Recognition of Ribonuclease VapC by an Antibody Fv: A Case Study

The target is ribonuclease VapC from Jiangella, the toxin half of a toxin-antitoxin pair. The binder is an antibody Fv, made of VH and VL. All structures and binding effects described here come from computation, not from experiment. Residues are numbered sequentially along each chain.

Target, VapC: MIIVDASVVAEALRDHTSGYMSVLMTGEAAAPAHVDAEVLSVLRGLVRGGHLKGEDLPAYVEALATAPIDRLDVPVLLSTAVTMFDNLSAYDALYVAAAMHHDARLATRDRGMAQIASRLGVPLVAVT

Starting design, VH and VL: VH: QVQLQESGAELVRPGASVKLSCKASGYTFTEYLLNWVKQRPGQGLEWIGNIFAGNGDTNYNQKFKDKATLTVDKSSNTAYIQLSSPTSEDSAVYYCTRAHNARTYWGQGTTLTVSA VL: DIQLTQSPALMSASPGEKVTMTCSASSSGGYKYWYQQKPRSSPKPWIYLASNLASGVPARFSGSGSGTSYSLTISSMEAEDAATYYCQQDSSTSSTFGGGTKLELK

Co-folded model of the target and the binder:
């Protein structure tokens, strides 16, 4: 199992030739269910910033909804996630907590999340 | 078990670039960050920076950004620190560490002496 | 970056005395650690996440604190406890060590 965060999922959707899409296509990708809300937020920001056309959003949303990502229950992760609040936002802490709870590896583009995860003994995936 | 085996003591002249090594074993090298720490004789510990062995991404203490360069060789499970233009201020023991909550792993340290 | 101030820089204690040393951080973020270092040795993990003893650490040691202030306590000093103790704060962007507290046997 590889936990993927919104940074990985969003980059995979924008560049299908990237190693991030290869991570999704392994059949091992999973994420806490809030990942969909975070990716939607990224897509909204890209449209508002002029980096995506609003007319392209339905295609990105369909790609997100059909992406081979196992969505994991969030409530079981909450008690672990709060232990990280001095270092991580609630959204970021849920990805690291999911990796700890499921004894999984973590793929992320966020250096801060990677540093905390490594400190906690969560193995990282290097995306090529 | 996890082991971090550092290179032997070095004696260099001021200005002569030097590269210290740290060979990792007992874990998957490419899955974790490796840190470097400096300790001058009779003084405290200073964090230099870290490197993700999987992709070479680095993070530096601003104090060391123009002094130290961190690299890895994935094929040999070895991390390196290169010190540019060494001065007597760089005379210290250099540790590599793999940070871990319960069990931060430390190398034995490499003594660098920069003589006039 | 975060700054850590350890107090006192130097202290001594007789066998059986209670020892307390402190670490004060410039900000409340990060994970809190303690290391023991004896001469000519690398630092050893001693306390992690402010209050948990590392493997092999005697039960007479304890850690406490939160936010910007945390401490290491020895309930009853032993000769082998003479060492320098370093605190560390490790965050998502940096890692910082305190200046150390040298504990001597009196």
């Amino acid at each position: 199992m590889i936990i993927v965060d919104a940074s990985v999922v969003a980059e995979a959707l924008r560049d299908h030739t990237s190693g991030y899409m290869s991570v999704l296509m392994t059949g091992e990708a999973a994420a806490p269910a809030h990942v969909d809300a975070e990716v939607l937020s990224v897509l909204r920001g890209l449209v508002r910033g002029g980096h995506l056309k609003g007319e392209d959003l339905p295609a990105y949303v369909e790609a997100l909804a059909t992406a081979p990502i196992d969505r994991l229950d969030v409530p079981v992760l909450l008690s672990t996630a709060v232990t990280m609040f001095d270092n991580l936002s609630a959204y970021d802490a849920l990805y690291v907590a999911a990796a700890m709870h499921h004894d999984a590896r973590l793929a992320t583009r966020d250096r801060g999340m990677a540093q905390i995860a490594s400190r906690l003994g969560v193995p990282l995936v290097a995306v090529t | 078990q996890v082991q971090l085996q550092e290179s032997g003591a070095e004696l260099v002249r001021p200005g002569a670039s030097v590269k210290l090594s740290c060979k990792a074993s007992g874990y998957t090298f490419t899955e974790y960050l490796l840190n470097w720490v400096k300790q001058r004789p009779g003084q405290g510990l200073e964090w230099i920076g870290n490197i993700f062995a999987g992709n070479g991404d680095t993070n530096y203490n601003q104090k060391f950004k123009d002094k130290a360069t961190l690299t890895v060789d994935k094929s040999s499970n070895t991390a390196y620190i290169q010190l540019s233009s060494p001065t007597s201020e760089d005379s210290a023991v250099y540790y590599c560490t793999r940070a871990h909550n319960a069990r931060t792993y430390w190398g034995q340290g490499t003594t660098l002496t920069v003589s006039a | 970056d975060i700054q850590l101030t350890q107090s006192p820089a130097l202290m001594s204690a007789s066998p059986g005395e209670k020892v307390t040393m402190t670490c004060s951080a410039s900000s409340s973020g990060g994970y809190k650690y303690w290391y023991q270092q004896k001469p000519r040795s690398s630092p050893k993990p001693w306390i992690y996440l402010a209050s948990n003893l590392a493997s092999g650490v005697p039960a007479r040691f304890s850690g406490s604190g939160s936010g910007t202030s945390y401490s290491l306590t020895i309930s009853s000093m032993e000769a082998e406890d003479a060492a320098t103790y370093y605190c560390q704060q490790d965050s998502s962007t940096s890692s910082t060590f305190g200046g150390g507290t040298k504990l001597e046997l009196k």

The starting design sits on the helix from Arg111 to Leu120 and the loop that follows it. VH covers most of this surface. Its Glu31 forms a salt bridge with target Arg105, Tyr32 and Phe52 lie on the loop from Gly121 to Ala126, and Asp57 forms a salt bridge with Arg111. VL holds the other side: Tyr31 rests on Asn87, Ile116 and Leu120, while Tyr33 and Asp90 meet Arg119. In each trial the variant is compared with the parent, the best design so far.

1. The first variant combines three VH mutations, L33N + G54Y + A99W. In the parent, Leu33 contacts Gln115 and Ser118 and its backbone hydrogen-bonds to Ser118; Gly54 only grazes Ala126, and Ala99 lies against Arg119. Predicted affinity is far lower, and the parent stays. The model places none of the three new side chains reliably, so the contacts cannot explain the loss or divide it among the mutations.

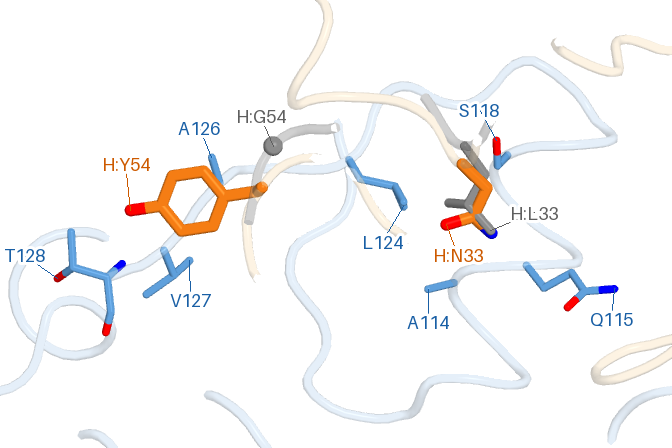
VH L33N and G54Y near Gln115, Ser118 and Ala126, with the old side chains gray, the new ones orange and the target's residues blue. The close-ups each come from a single predicted structure, whose polar contacts are dashed; the discussion ignores those that don't recur across predictions.

2. Next come VH L33N + T58M and VL Y31A. Thr58 offers a backbone hydrogen bond to Arg111, and VL Tyr31 covers Asn87, Ile116 and Leu120. The variant is predicted to bind far more weakly, so the parent is kept. Asn33 retains only the backbone bond to Ser118, Met58 has no lasting contact, and Ala31 keeps just a backbone hydrogen bond to Asn87. Lost nonpolar surface at VH 33 and VL 31 probably contributes, though the shares cannot be separated.

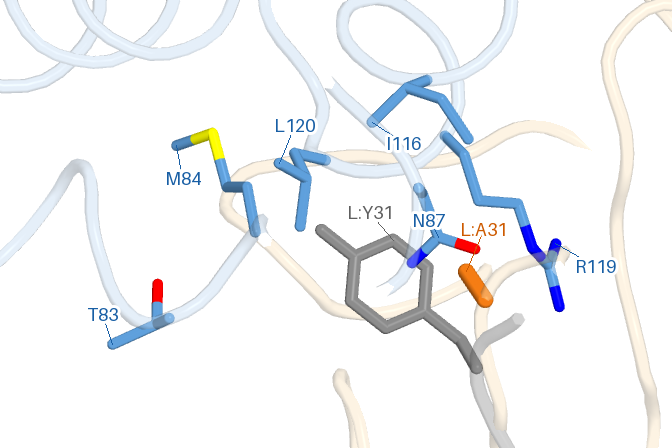
VL Y31A near Asn87, Ile116 and Leu120 of the target.

3. VH N55D adds a negative charge at the rim, where Asn55 makes only slight contact with Ala126. Predicted affinity is essentially unchanged, and the parent remains. Asp55 grazes Ala126 and Val127. Nearby, the Tyr32 side chain gains a hydrogen bond to the backbone of Gly121 and Phe52 reaches Val125, while VL Ser92 loses Ile116. The new charge finds no partner of opposite charge, which may be why it matters so little.

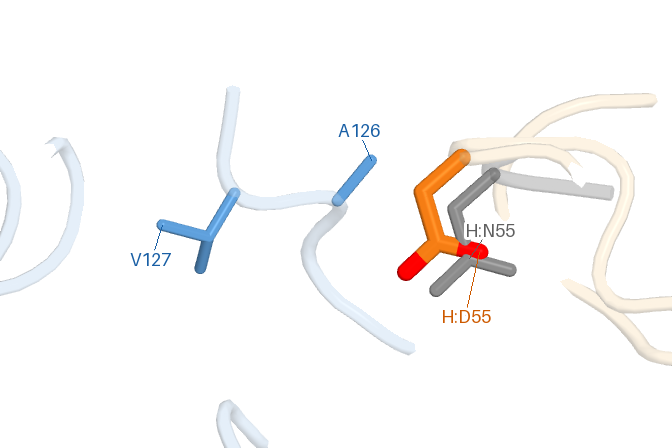
VH N55D near Ala126 and Val127 of the target.

4. VH D57W replaces the acid that forms the salt bridge with Arg111. The result is a predicted gain in affinity, and this variant becomes the parent. Trp57 gives up the salt bridge but spreads over Arg109, Arg111 and Ala114, and VL Tyr33 gains a hydrogen bond to Arg119. A likely reason is that the broad aromatic surface covers more of the target than the small acid did.

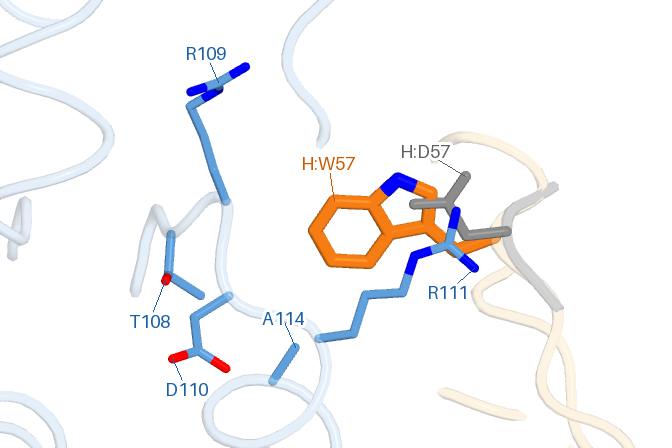
VH D57W near Arg109, Arg111 and Ala114 of the target.

5. VH L33H returns to the position facing Gln115 and Ser118, this time alone. The variant is predicted to bind more tightly than the parent and takes its place. His33 keeps the backbone hydrogen bond to Ser118, adds one from its side chain to the same residue, and touches Ala114 in place of Gln115. The likely advantage is a side chain that can hydrogen-bond to polar Ser118 and still fill space.

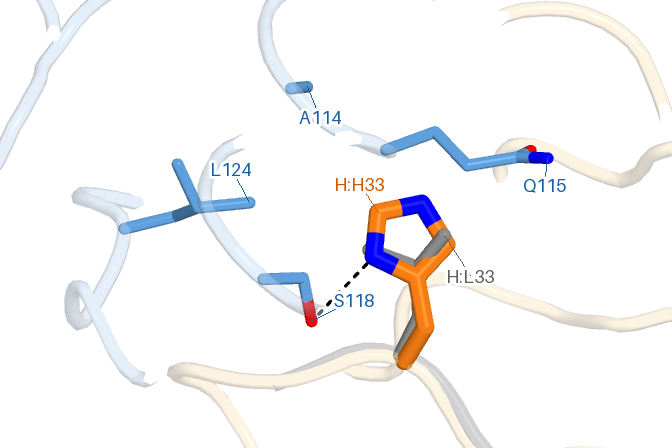
VH L33H near Ala114, Gln115 and Ser118 of the target.

6. VL S92W puts a large aromatic ring where a small serine contacts Gly112 and Ile116. There is a large predicted loss, and the parent stands. No dependable placement emerges for Trp92, so its contacts cannot be read. Its size is a plausible cause, since the site may have little room to spare.

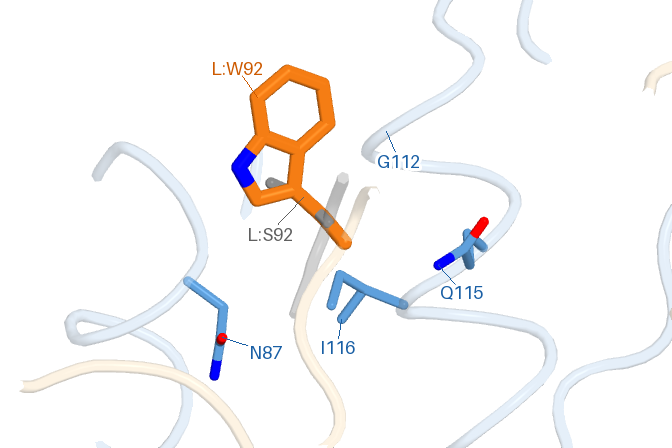
VL S92W near Gly112 and Ile116 of the target.

7. VL Y31L tests an aliphatic side chain in place of the tyrosine that rests on Asn87, Ile116 and Leu120. Predicted affinity is about the same, and the parent is retained. Leu31 contacts Ile116, Arg119 and Leu120 but not Asn87. Around Arg119, VL Tyr35 and Gln88 gain hydrogen bonds while Tyr33 loses its own. Leucine's nonpolar surface seems an adequate substitute here.

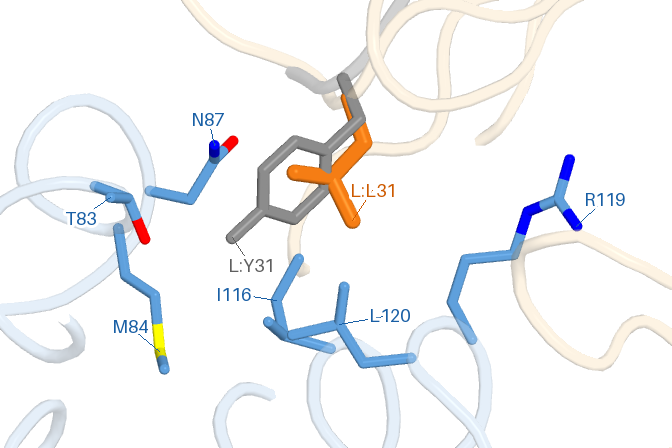
VL Y31L near Asn87, Ile116, Arg119 and Leu120 of the target.

8. VH H33Y joins VL G29K + D90K. His33 makes two hydrogen bonds to Ser118, Gly29 lies at the edge near Asp86 and Asn87, and Asp90 forms a salt bridge with Arg119. Predicted affinity falls far below the parent's, which is kept. Tyr33 reaches Gln115, Ser118 and Leu124 but makes neither hydrogen bond; Lys29 remains marginal; Lys90 touches Arg119 without a salt bridge. VH Tyr32, Asn59 and Ala99 also lose contacts, while VL Ser91 and Ser94 gain backbone hydrogen bonds to Arg119. Placing lysine beside arginine likely hurts, but the three mutations were not tested apart.

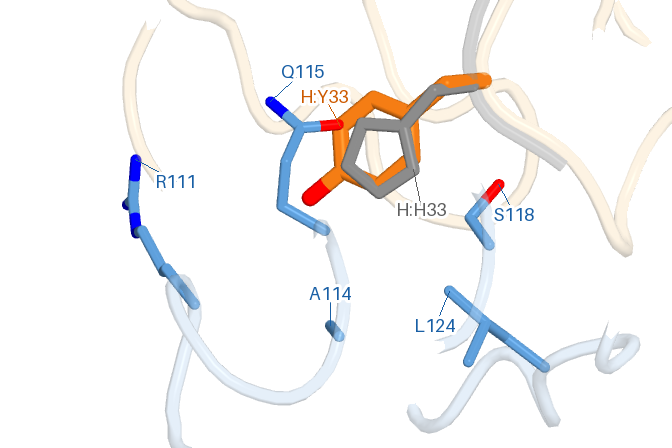
VH H33Y near Gln115, Ser118 and Leu124 of the target.

9. VL L49Q exchanges a nonpolar side chain for a polar one at the margin, where Leu49 just reaches Leu120. No real change in affinity is predicted, and the parent carries on. Gln49 makes the same slight contact. With so little contact before or after, the position probably has little influence.

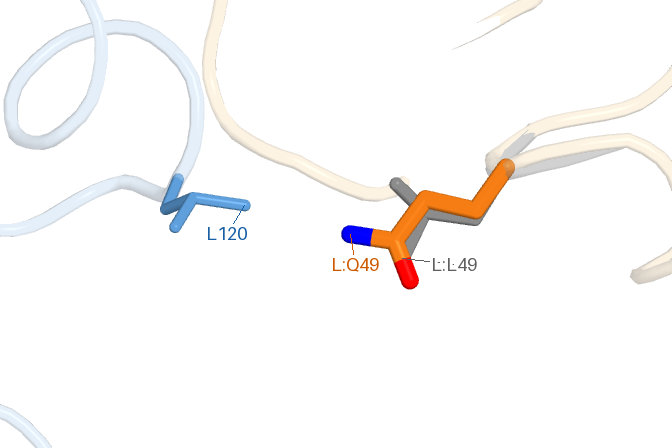
VL L49Q near Leu120 of the target.

10. VL Y33F removes a single hydroxyl group. Tyr33 both lies against Arg119 and hydrogen-bonds to it. The variant is predicted to bind more weakly, and the parent holds. Phe33 still lies against Arg119, but the hydrogen bond is gone; a new contact between VH His33 and Gln115 does not make up for it. The lost hydrogen bond is the likely reason.

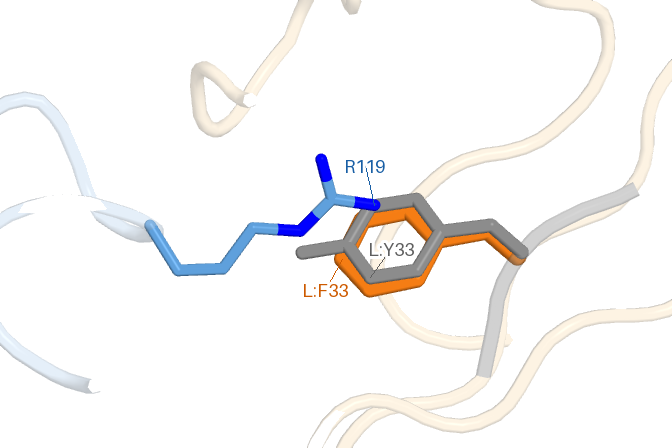
VL Y33F near Arg119 of the target.

11. Three VH mutations come together: F52K + T58G + N59K. Phe52 lies on Leu124 and Ala126, Thr58 barely meets Arg111, and Asn59 hydrogen-bonds to Gln115. A large loss of affinity is predicted, and the parent is unchanged. The binder shifts on the target. Lys52 only skims Ser118, and neither Gly58 nor Lys59 has a lasting contact. Glu31 loses its backbone pairing with Leu124, and His33 loses Ala114 and its backbone bond to Ser118, while Asn101 finds new partners in Met100, Asp103 and Leu120. Two added positive charges near an arginine-rich surface may contribute, but the mutations cannot be ranked.

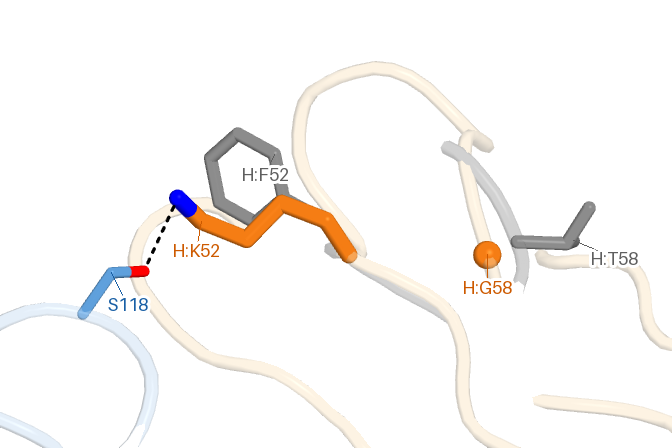
VH F52K and T58G near Ser118 of the target, with the old binder laid onto the new pose.

12. Another VH trio follows: Y32F + F52L + N59T. Tyr32 touches Gly121 and Pro123; Phe52 and Asn59 hold the contacts just described for the parent. Predicted affinity is higher, and this variant becomes the parent. Phe32 contacts Gly121, Val122 and Pro123. Leu52 keeps Leu124 but drops Ala126, and Thr59 preserves the hydrogen bond to Gln115. His33 also gains Gln115, while VL Ser91 loses its backbone bond there. Phenylalanine's nonpolar ring plausibly suits Val122 and Pro123, but the gain belongs to the trio.

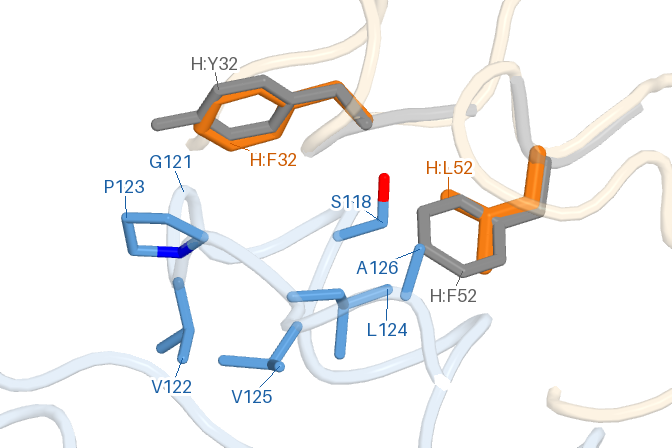
VH Y32F and F52L near Gly121, Val122, Pro123 and Leu124 of the target.

13. VH W57Y keeps an aromatic ring but a smaller one. Trp57 now spans Arg109, Asp110, Arg111 and Ala114. The variant is predicted to bind far more weakly, so the parent stays. Tyr57 keeps only Arg111. Elsewhere, VH His100 loses Gly121 and Asn101 loses both Arg119 and Leu120, partly offset by new contacts from Asn55 and Ala102. The reduced coverage probably matters, though the size of the drop may also reflect these wider changes.

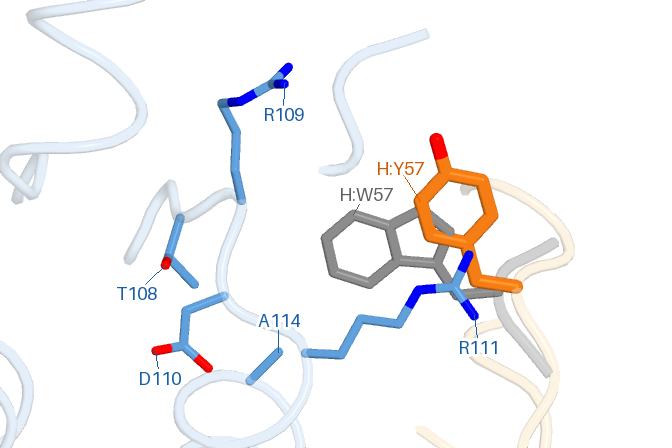
VH W57Y near Arg109, Asp110, Arg111 and Ala114 of the target.

14. VH T104Y is combined with VL Y31K + Y33I. Thr104 and VL Tyr33 both hydrogen-bond to Arg119, and VL Tyr31 covers Asn87, Ile116 and Leu120. Predicted affinity is lower, and the parent is kept. Tyr104 scarcely reaches Arg119, while Lys31 and Ile33 hold no lasting contact. VL Gly30 and VH Asn101 each lose a contact too, against one new backbone hydrogen bond from VL Ser91 to Arg119. Weaker engagement of Arg119 is a likely factor, with the three contributions unresolved.

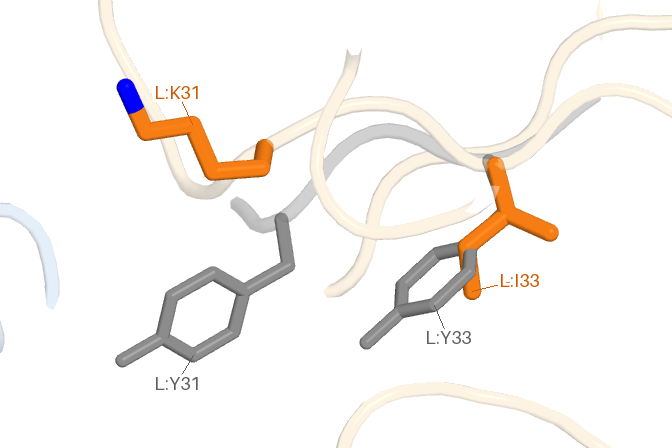
VL Y31K and Y33I, with the old binder laid onto the new pose and no target residue close enough to be drawn.

15. VH E31K reverses a charge. Glu31 forms a salt bridge with Arg105, touches Pro123 and pairs through its backbone with Leu124. The predicted loss is large, and the parent remains. Lys31 keeps only Pro123; Phe32 also loses Val122, and His100 loses Gly121. Repulsion between lysine and Arg105, in place of attraction, is the likely reason.

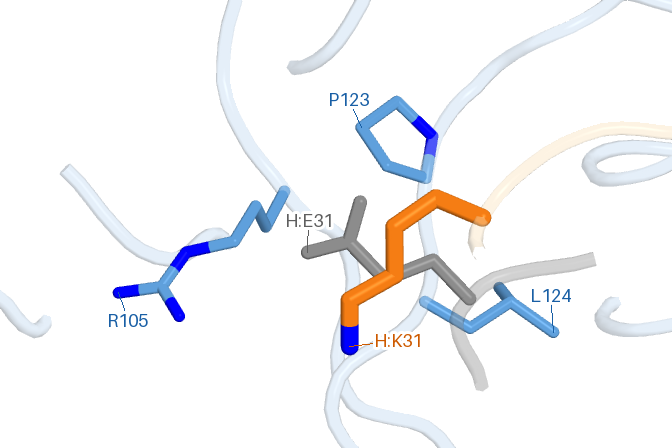
VH E31K near Arg105, Pro123 and Leu124 of the target.

The best design overall is the variant from paragraph 12, which carries VH Y32F + L33H + F52L + D57W + N59T. It is predicted to bind far more tightly than the starting design.

Final design, VH and VL: VH: QVQLQESGAELVRPGASVKLSCKASGYTFTEFHLNWVKQRPGQGLEWIGNILAGNGWTTYNQKFKDKATLTVDKSSNTAYIQLSSPTSEDSAVYYCTRAHNARTYWGQGTTLTVSA VL: DIQLTQSPALMSASPGEKVTMTCSASSSGGYKYWYQQKPRSSPKPWIYLASNLASGVPARFSGSGSGTSYSLTISSMEAEDAATYYCQQDSSTSSTFGGGTKLELK

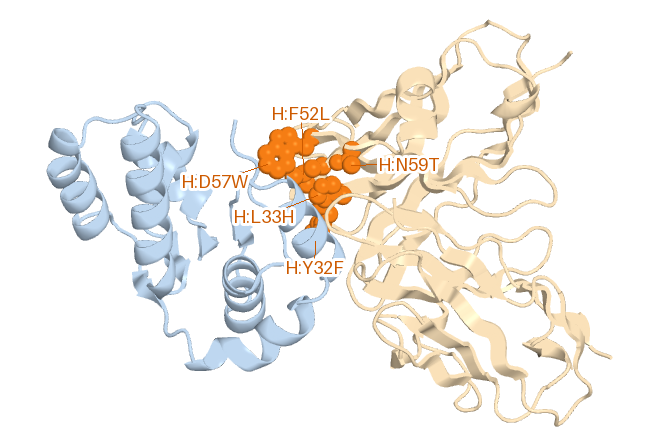
The whole final complex, with the target pale blue, the binder pale orange and the side chains that differ from the start shown as orange spheres.

This patch of VapC is rich in arginine, with nonpolar and small polar residues between. For VH, the predictions favor an acid at 31 to face Arg105, and tryptophan at 57, where both aspartate and tyrosine fare worse. Histidine at 33 is favored over leucine; asparagine and tyrosine appear there only in losing combinations. Phenylalanine at 32, leucine at 52 and threonine at 59 are supported as a set, not singly.

For VL, tyrosine at 33 is favored for both its ring and its hydrogen bond to Arg119. Position 31 accepts tyrosine or leucine, while alanine and lysine occur only in variants that lose affinity. Aspartate at 90 offers Arg119 an opposite charge, and a small residue is preferred to tryptophan at 92. VH 55 and VL 49, at the rim, tolerate the changes tried.

The clearest thing to avoid is lysine in place of the acid facing Arg105. Lysines elsewhere in the interface also appear only in losing variants, though always alongside other mutations. Large side chains placed over small ones are a further risk, clearest at VL 92.